# Reading the interface of a minibinder for an Imm30 immunity protein

The target is an Imm30 family immunity protein from Nostoc sp., possibly one domain of it: MNQNNLLAILRQNRLMQTQQQVTDFENALAEIANNPEQQNLSAYHLILDGQCQQPEVMFSLIDFLESFDIEEQIAAFIKVVPQLMINAPEWTKIIHDRILNDDSAFM

The starting binder has 63 residues: MELTVVIPFKSERLFKLLIKELEERLEDEIPFYVEYEDGVWYLYLSREDYEEYERRVEEEIEQ

Predicted complex (target, then binder):
Amino acid sequence: MNQNNLLAILRQNRLMQTQQQVTDFENALAEIANNPEQQNLSAYHLILDGQCQQPEVMFSLIDFLESFDIEEQIAAFIKVVPQLMINAPEWTKIIHDRILNDDSAFM
Amino acid sequence: MELTVVIPFKSERLFKLLIKELEERLEDEIPFYVEYEDGVWYLYLSREDYEEYERRVEEEIEQ
């Protein structure tokens, strides 16, 4: 399944109001994590949603974002920060704080 | 002017990167507002500027 389809599955299910939404989100995220594409890193960030009902699952997305090289994470994050501040302000603060705590981000 | 997005950054480095991205996407005509208070940089975007930036970034991502 291509990355655009997987991203659409994530977007459609990110509120996680039902168990089926959680399952579909987790399966799509696992598939993306098996074949990650750096060029999609900003699009992966844009999946974050402050109204998600299962924050521990949304934290799995953050863990995936942090699996990329730190300079790639920063560049992708910065590009979409304005949108993230509207759609997921608390997640955005968490990501910003975690970048600040990574010693390699400030070498 | 109605400001829509406020972006607080504790890092000057990350804040400067954001300014650079905004200038590249919106060209050099952007009147955005910057404040620094107690170690935090704040960027204020008008609704109009935010919507234009969002459109241009979404277009790039979907290429």

The site is mostly helical. Target residues I74, I78, V81, P82, M85 and I86 form a hydrophobic surface, bordered by polar E71, K79, Q83, H96 and D97. The binder covers it with strands, a loop and two helices. Every structure and binding effect here comes from computation, with nothing measured.

## 1. L18I and Y50D

How do L18I and Y50D look for binding?

Result: Poor; predicted binding deteriorates sharply, and the mutant has no reliable placement. In the starting binder, L18 in helix 1 rests on target I78 and P82, while Y50 in helix 2 covers target P82, Q83 and I86. Aspartate puts charge where a ring shields hydrophobic surface, a plausible cost, though isoleucine's different branching may also matter.

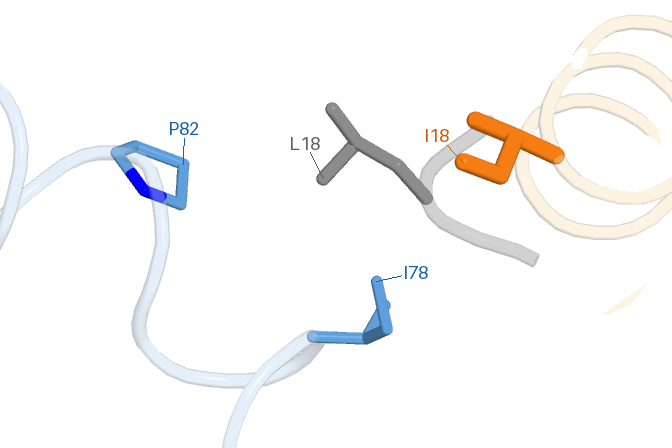
L18I overlaid on the earlier pose near target I78 and P82, with the old side chain gray, the new one orange and target residues blue. Only one of the repeated predictions is pictured each time, with dashes for its possible hydrogen bonds; the text follows the consensus of the predictions, so the two can differ.

## 2. L14F and Y53R

Could you check whether L14F with Y53R gives the target a stronger partner than the best design so far?

Result: No, a much weaker one is predicted. In helix 1, F14 extends leucine's contact with target I74 to F77, I78 and H96. However, R53 in helix 2 loses tyrosine's hold on target K79 and P82, including a hydrogen bond to the K79 backbone. The binder shifts, and its F9 leaves target I78 and V81. The added bulk may displace it, or arginine may be repelled by K79.

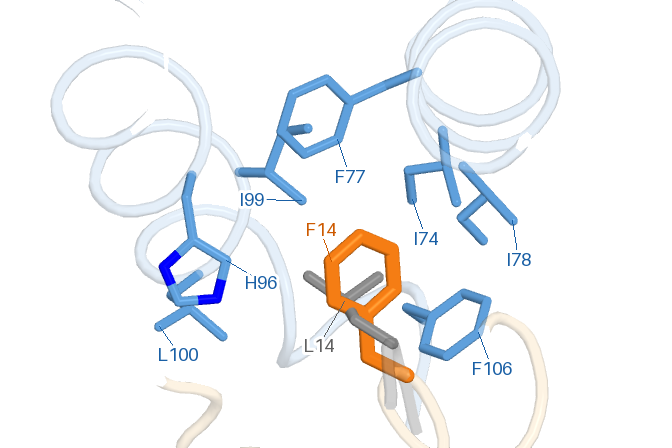
L14F among target I74, F77, I78 and H96.

## 3. L18W, E21K and E54D

What is the effect of L18W, E21K and E54D on binding?

Result: Very unfavourable: modelled binding suffers, and no dependable pose emerges. Binder L18 and E21 originally share target I78, while E54 in helix 2 meets target Q83. Tryptophan may crowd the leucine's space, lysine adds positive charge near target K79, and aspartate shortens the reach toward Q83.

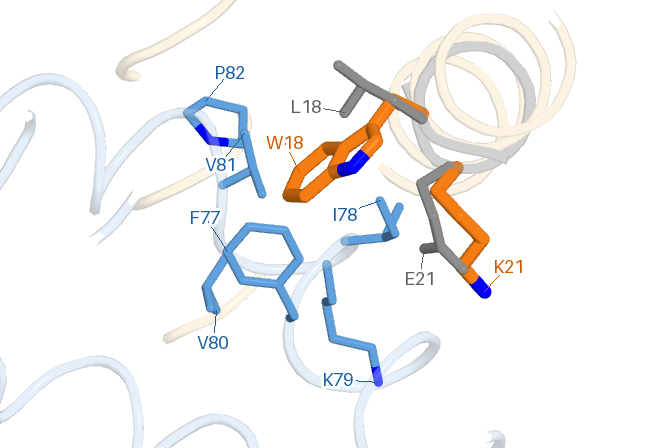
L18W and E21K overlaid on the earlier pose near target I78, K79 and P82.

## 4. E54R, E58G and I61A

Is binding preserved in the mutant with E54R, E58G and I61A?

Result: No, it is predicted to be reduced. All three sit in helix 2. R54 trades target Q83 for I86, while A61 gives up target S42 and A43 and only grazes Q83. Position 58 has no steady contact either way, but glycine may loosen the helix. Farther off, binder K10 loses its salt bridge to target D97.

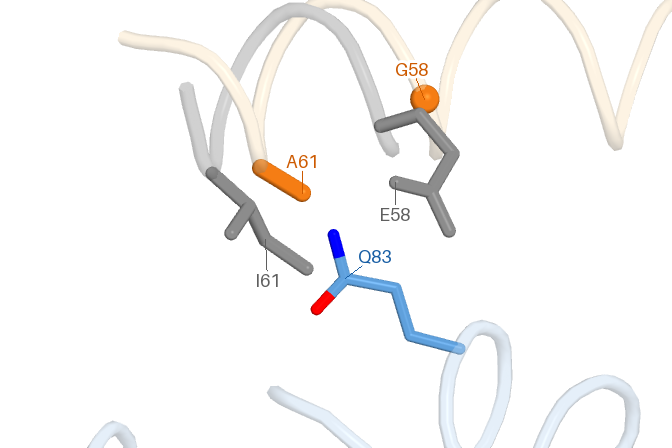
I61A and E58G near target Q83, with the old binder overlaid on the new pose.

## 5. R13L, V57L and I61A

Do R13L, V57L and I61A improve or worsen binding?

Result: They worsen it greatly in the prediction, leaving the binder's position uncertain. R13 in helix 1 forms a salt bridge with target E71 and a hydrogen bond to the target A105 backbone, and a leucine side chain can make neither. The other changes add bulk against target K79 and remove it beside S42 and A43, so the cause may be shared.

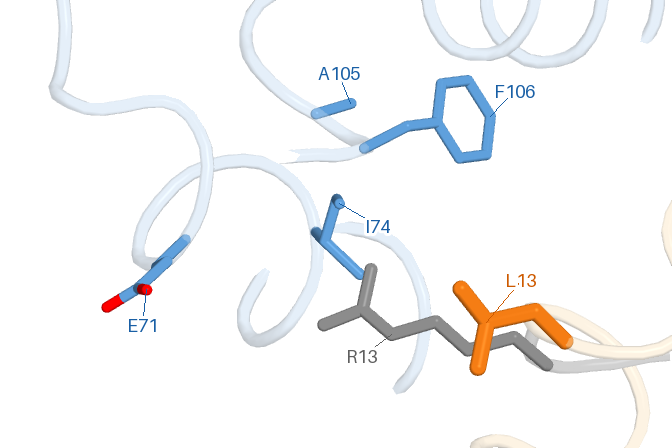
R13L near target E71, I74, A105 and F106.

## 6. Y53K, E54F and E58R

If we make Y53K, E54F and E58R, do we lose affinity?

Result: Yes, predicted affinity falls steeply, with no trustworthy pose. Binder Y53's ring and hydrogen bond at target K79 are removed again, along with the glutamate beside target Q83. E58 has no steady contact to lose. Together the changes make helix 2 much more positive, which probably suits a surface bearing K79 badly.

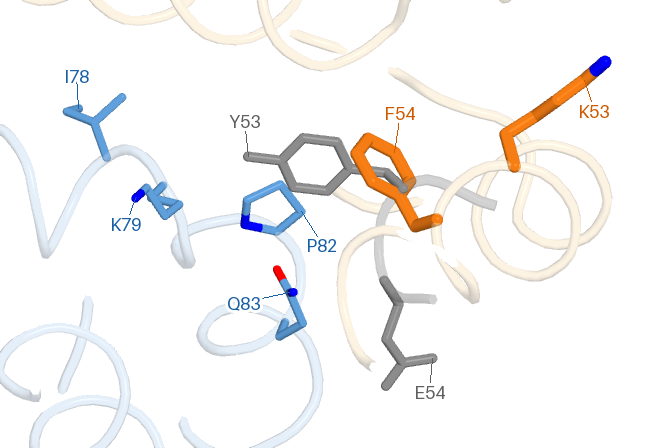
Y53K and E54F overlaid on the earlier pose near target K79, P82 and Q83.

## 7. I7V and E21V

How does binding look with I7V and E21V?

Result: Poor; computed binding drops a long way, and the complex cannot be placed with confidence. I7 in strand 1 lies against target V81, P82 and M85, and valine trims just one carbon from it. At position 21, beside target I78, valine removes a charge and is less suited to a helix, which may be the greater disturbance.

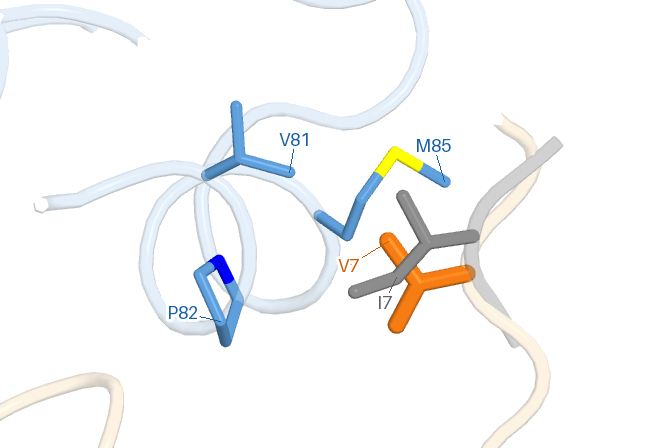
I7V overlaid on the earlier pose near target V81, P82 and M85.

## 8. S11Y, R13N and E21S

Do S11Y, R13N and E21S give the target a stronger partner?

Result: No, a far weaker one is expected, without a credible pose. Tyrosine may overfill the space where the binder's loop residue S11 meets target F106. Asparagine cannot reproduce R13's salt bridge to target E71, and serine offers target I78 less surface than E21 does.

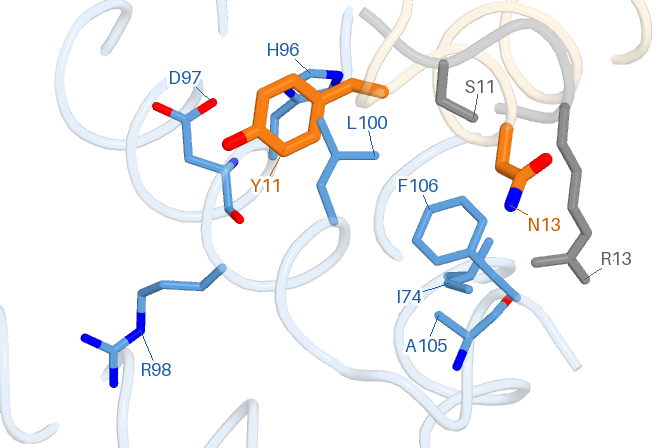
S11Y and R13N overlaid on the earlier pose near target H96, L100, A105 and F106.

## 9. I7V and E58N

How would you characterise the effect of I7V with E58N?

Result: Favourable: predicted binding improves, and both changes are carried forward into the new best design so far. V7 keeps target V81 and M85 but releases P82. N58 hydrogen-bonds to target Q83, where glutamate makes no steady contact; two amides can pair well. Binder F9 also gains target F77, and L18 gains V81. Neither change is tested alone, but valine's tolerance here casts suspicion on E21V in mutant 7.

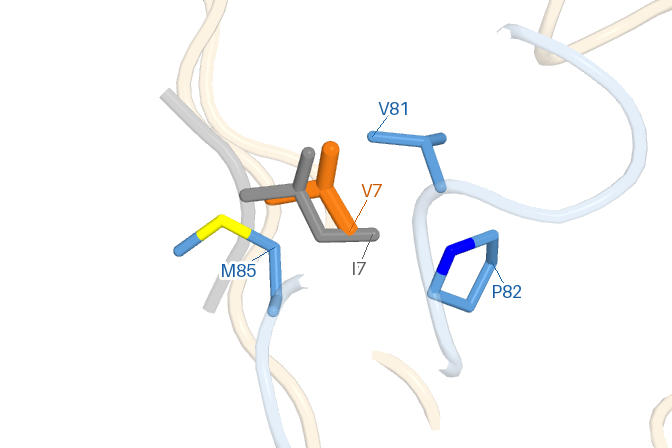
I7V beside target V81, P82 and M85.

## 10. K10S and Y50F

Is binding preserved with K10S and Y50F?

Result: No, modelled binding is reduced. In the binder's loop, S10 keeps the backbone hydrogen bond to target H96 but loses lysine's packing against H96 and L100 and its salt bridge to D97. F50 retains tyrosine's three target neighbours, making the lysine the likelier loss. Binder N58's bond to target Q83 also disappears.

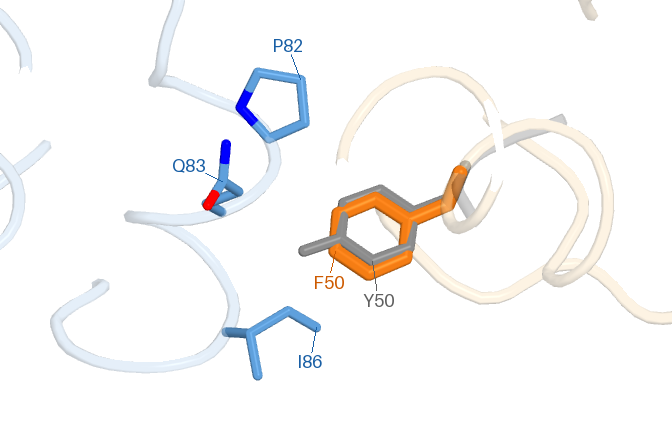
Y50F against target P82, Q83 and I86.

## 11. E21D and N58Y

Can you tell me whether E21D and N58Y improve or worsen binding?

Result: They worsen predicted binding severely, and no convincing pose remains. In the best design so far, E21 lies against target K79. Aspartate keeps the charge but has less reach and favours helices less. Tyrosine replaces the small amide bonded to target Q83 with a ring that may not fit.

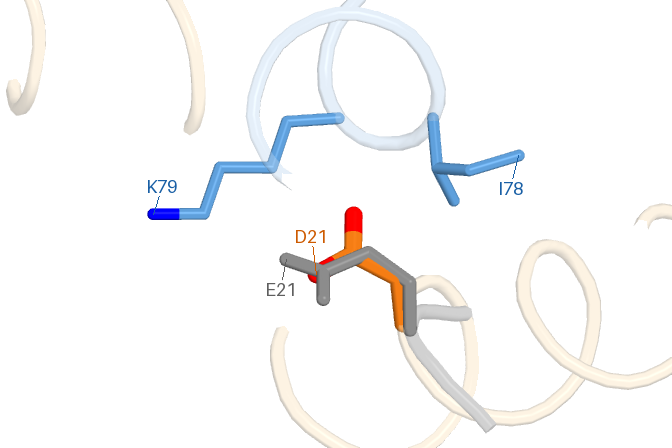
E21D near target I78 and K79.

## 12. V6Y, L17I and E60Q

Do we lose affinity by making V6Y, L17I and E60Q?

Result: Yes, computed affinity falls heavily. Y6 in strand 1 turns a glancing contact with target M85 into a fuller one and reaches target K93, while I17 in helix 1 keeps target I78. But neutral Q60 in helix 2 loses the salt bridge to target K79, and the bridges from binder K10 and R13 also vanish. The added packing apparently cannot compensate.

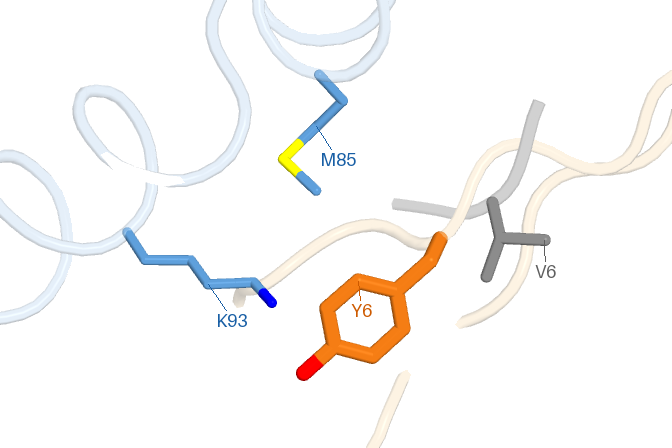
V6Y beside target M85 and K93.

## 13. K10N, L17V and E21Q

How do K10N, L17V and E21Q look for binding?

Result: Poor; predicted binding declines. N10 only brushes target H96 and L100, losing both the backbone hydrogen bond and the D97 salt bridge. V17 still meets target I78, and Q21 stays against target K79 while adding a hydrogen bond to the A75 backbone. Binder L18 slips off target V81 and P82. As in mutant 10, lysine's length and charge seem to be missed.

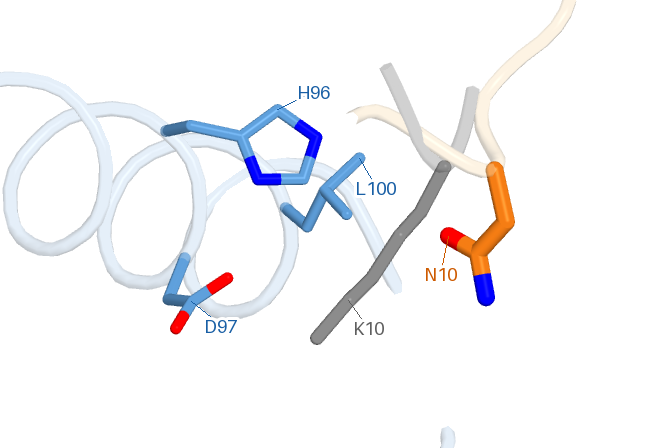
K10N near target H96, D97 and L100.

## 14. K10Y and I61Q

Would K10Y with I61Q make a stronger partner for the target?

Result: No, the prediction is for a much weaker one, whose placement is unresolved. Tyrosine has bulk but no positive charge to offer target D97. Glutamine puts a polar tip where binder I61 rests against target S42 and A43. Either could contribute.

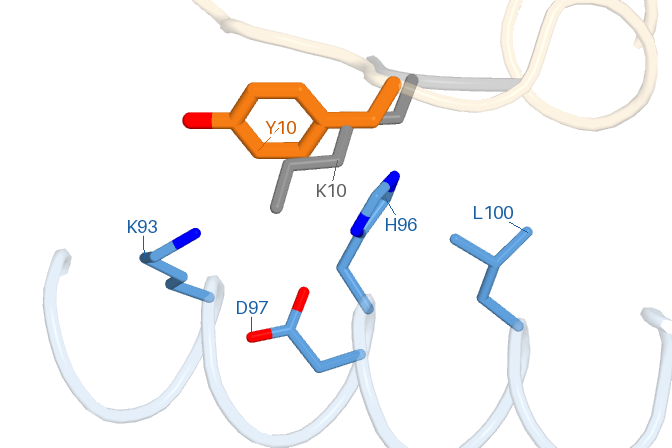
K10Y near target K93, H96, D97 and L100.

## 15. R25W and N58T

What effect do R25W and N58T have on binding?

Result: Strongly unfavourable: expected binding suffers, with no reliable pose. R25 in helix 1 sits near the like charge of target K79, so removing it might seem helpful, but tryptophan adds considerable bulk. Threonine may be too short to keep N58's bond to target Q83. The contacts do not settle the cause.

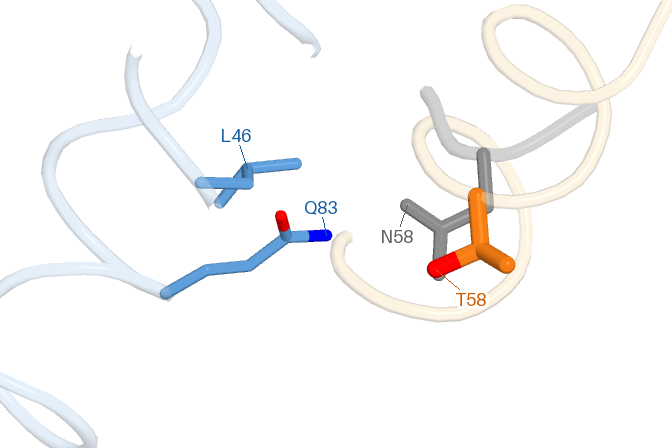
N58T near target L46 and Q83.

## 16. F9L, R47K and I61L

Is binding preserved in the F9L, R47K and I61L mutant?

Result: Preserved and greatly improved in the prediction, so all three changes are carried forward. L9 in strand 1 keeps target I78 and H96 but releases F77 and V81. L61 keeps target S42 but not A43, and position 47 in helix 2 has no steady contact before or after.

The gains appear elsewhere: binder V7 reaches target P82, L14 reaches I78, and R13 hydrogen-bonds to the S104 backbone. The smaller L9 may let its neighbours settle closer, though no single change can be credited.

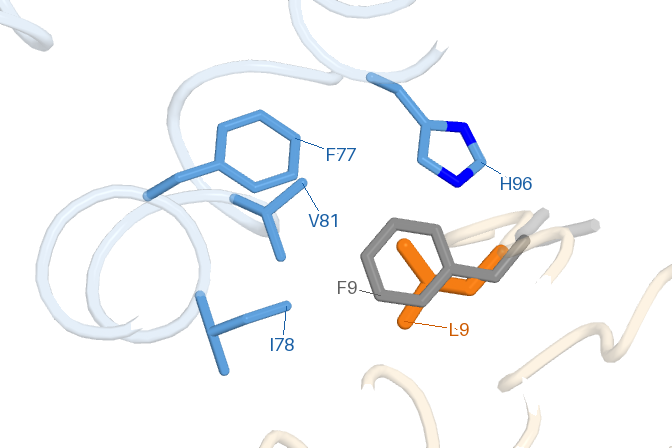
F9L among target F77, I78, V81 and H96.

## 17. F32I, W41Y and Y50F

Is binding improved or worsened by F32I, W41Y and Y50F?

Result: Neither; the prediction looks about neutral, and the changes are not kept. Binder positions 32, in a loop, and 41, in strand 3, have no steady target contact in either form. F50 still covers target P82, Q83 and I86, suggesting that tyrosine's hydroxyl is dispensable. Binder S11 and L14 gain target F106, and R13 switches its backbone partner from target S104 to A105.

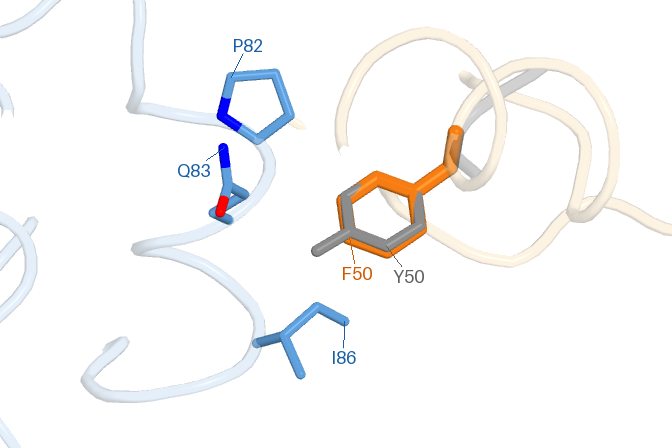
Y50F beside target P82, Q83 and I86.

## 18. L17G, L18E and V57A

If we make L17G, L18E and V57A, does affinity drop?

Result: Yes, predicted affinity plunges, and no dependable pose is found. Glycine removes the side chain covering target I78 and probably weakens helix 1. Glutamate brings charge into L18's hydrophobic seat on target I78, V81 and P82, while alanine offers less surface to target K79.

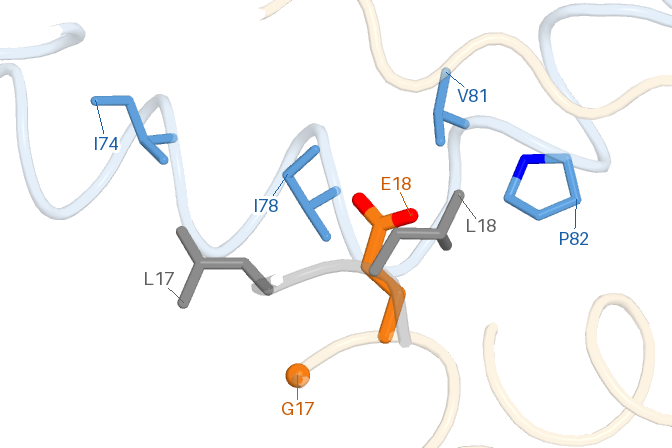
L18E and L17G overlaid on the earlier pose near target I78, V81 and P82.

## What the target wants

The best design overall is mutant 16, carrying I7V, F9L, R47K, E58N and I61L: MELTVVVPLKSERLFKLLIKELEERLEDEIPFYVEYEDGVWYLYLSKEDYEEYERRVNEELEQ

It is predicted to bind far better than the starting design, with a confidently modelled interface.

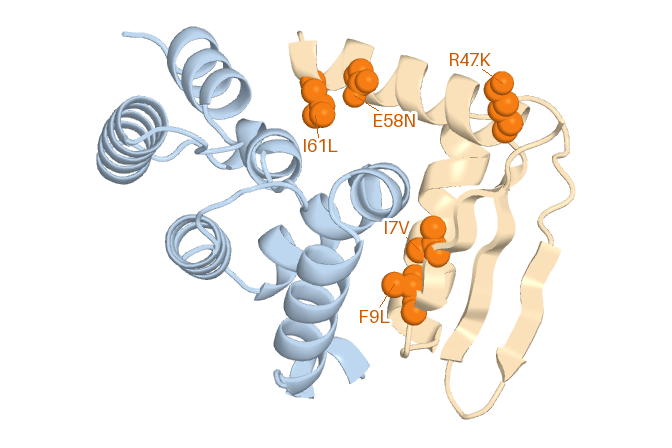
The final complex, with the target pale blue, the binder pale orange and side chains that differ from the start as orange spheres.

The predictions favor medium-sized hydrophobic side chains over the target's I74, I78, V81, P82 and M85, supplied by binder V7, L9, L14, L17 and L18. A ring at position 50, tyrosine or phenylalanine, suits target P82, Q83 and I86, and L61 covers target S42.

Around that core, they favor long, matched charges: binder K10 for target D97, R13 for E71, and E60 for K79. Binder Y53 supplies a hydrogen bond to the target K79 backbone, and N58 supplies one to Q83. E21 also seems worth keeping, since every mutant replacing it fares worse, although it has no steady contact in the final model.

The predictions argue against charge on the hydrophobic patch, large rings at binder positions 14 and 18, positive side chains at 53, glycine in the helices, and giving up salt bridges for extra packing. Every mutant combines changes, so these preferences for individual positions remain inferences.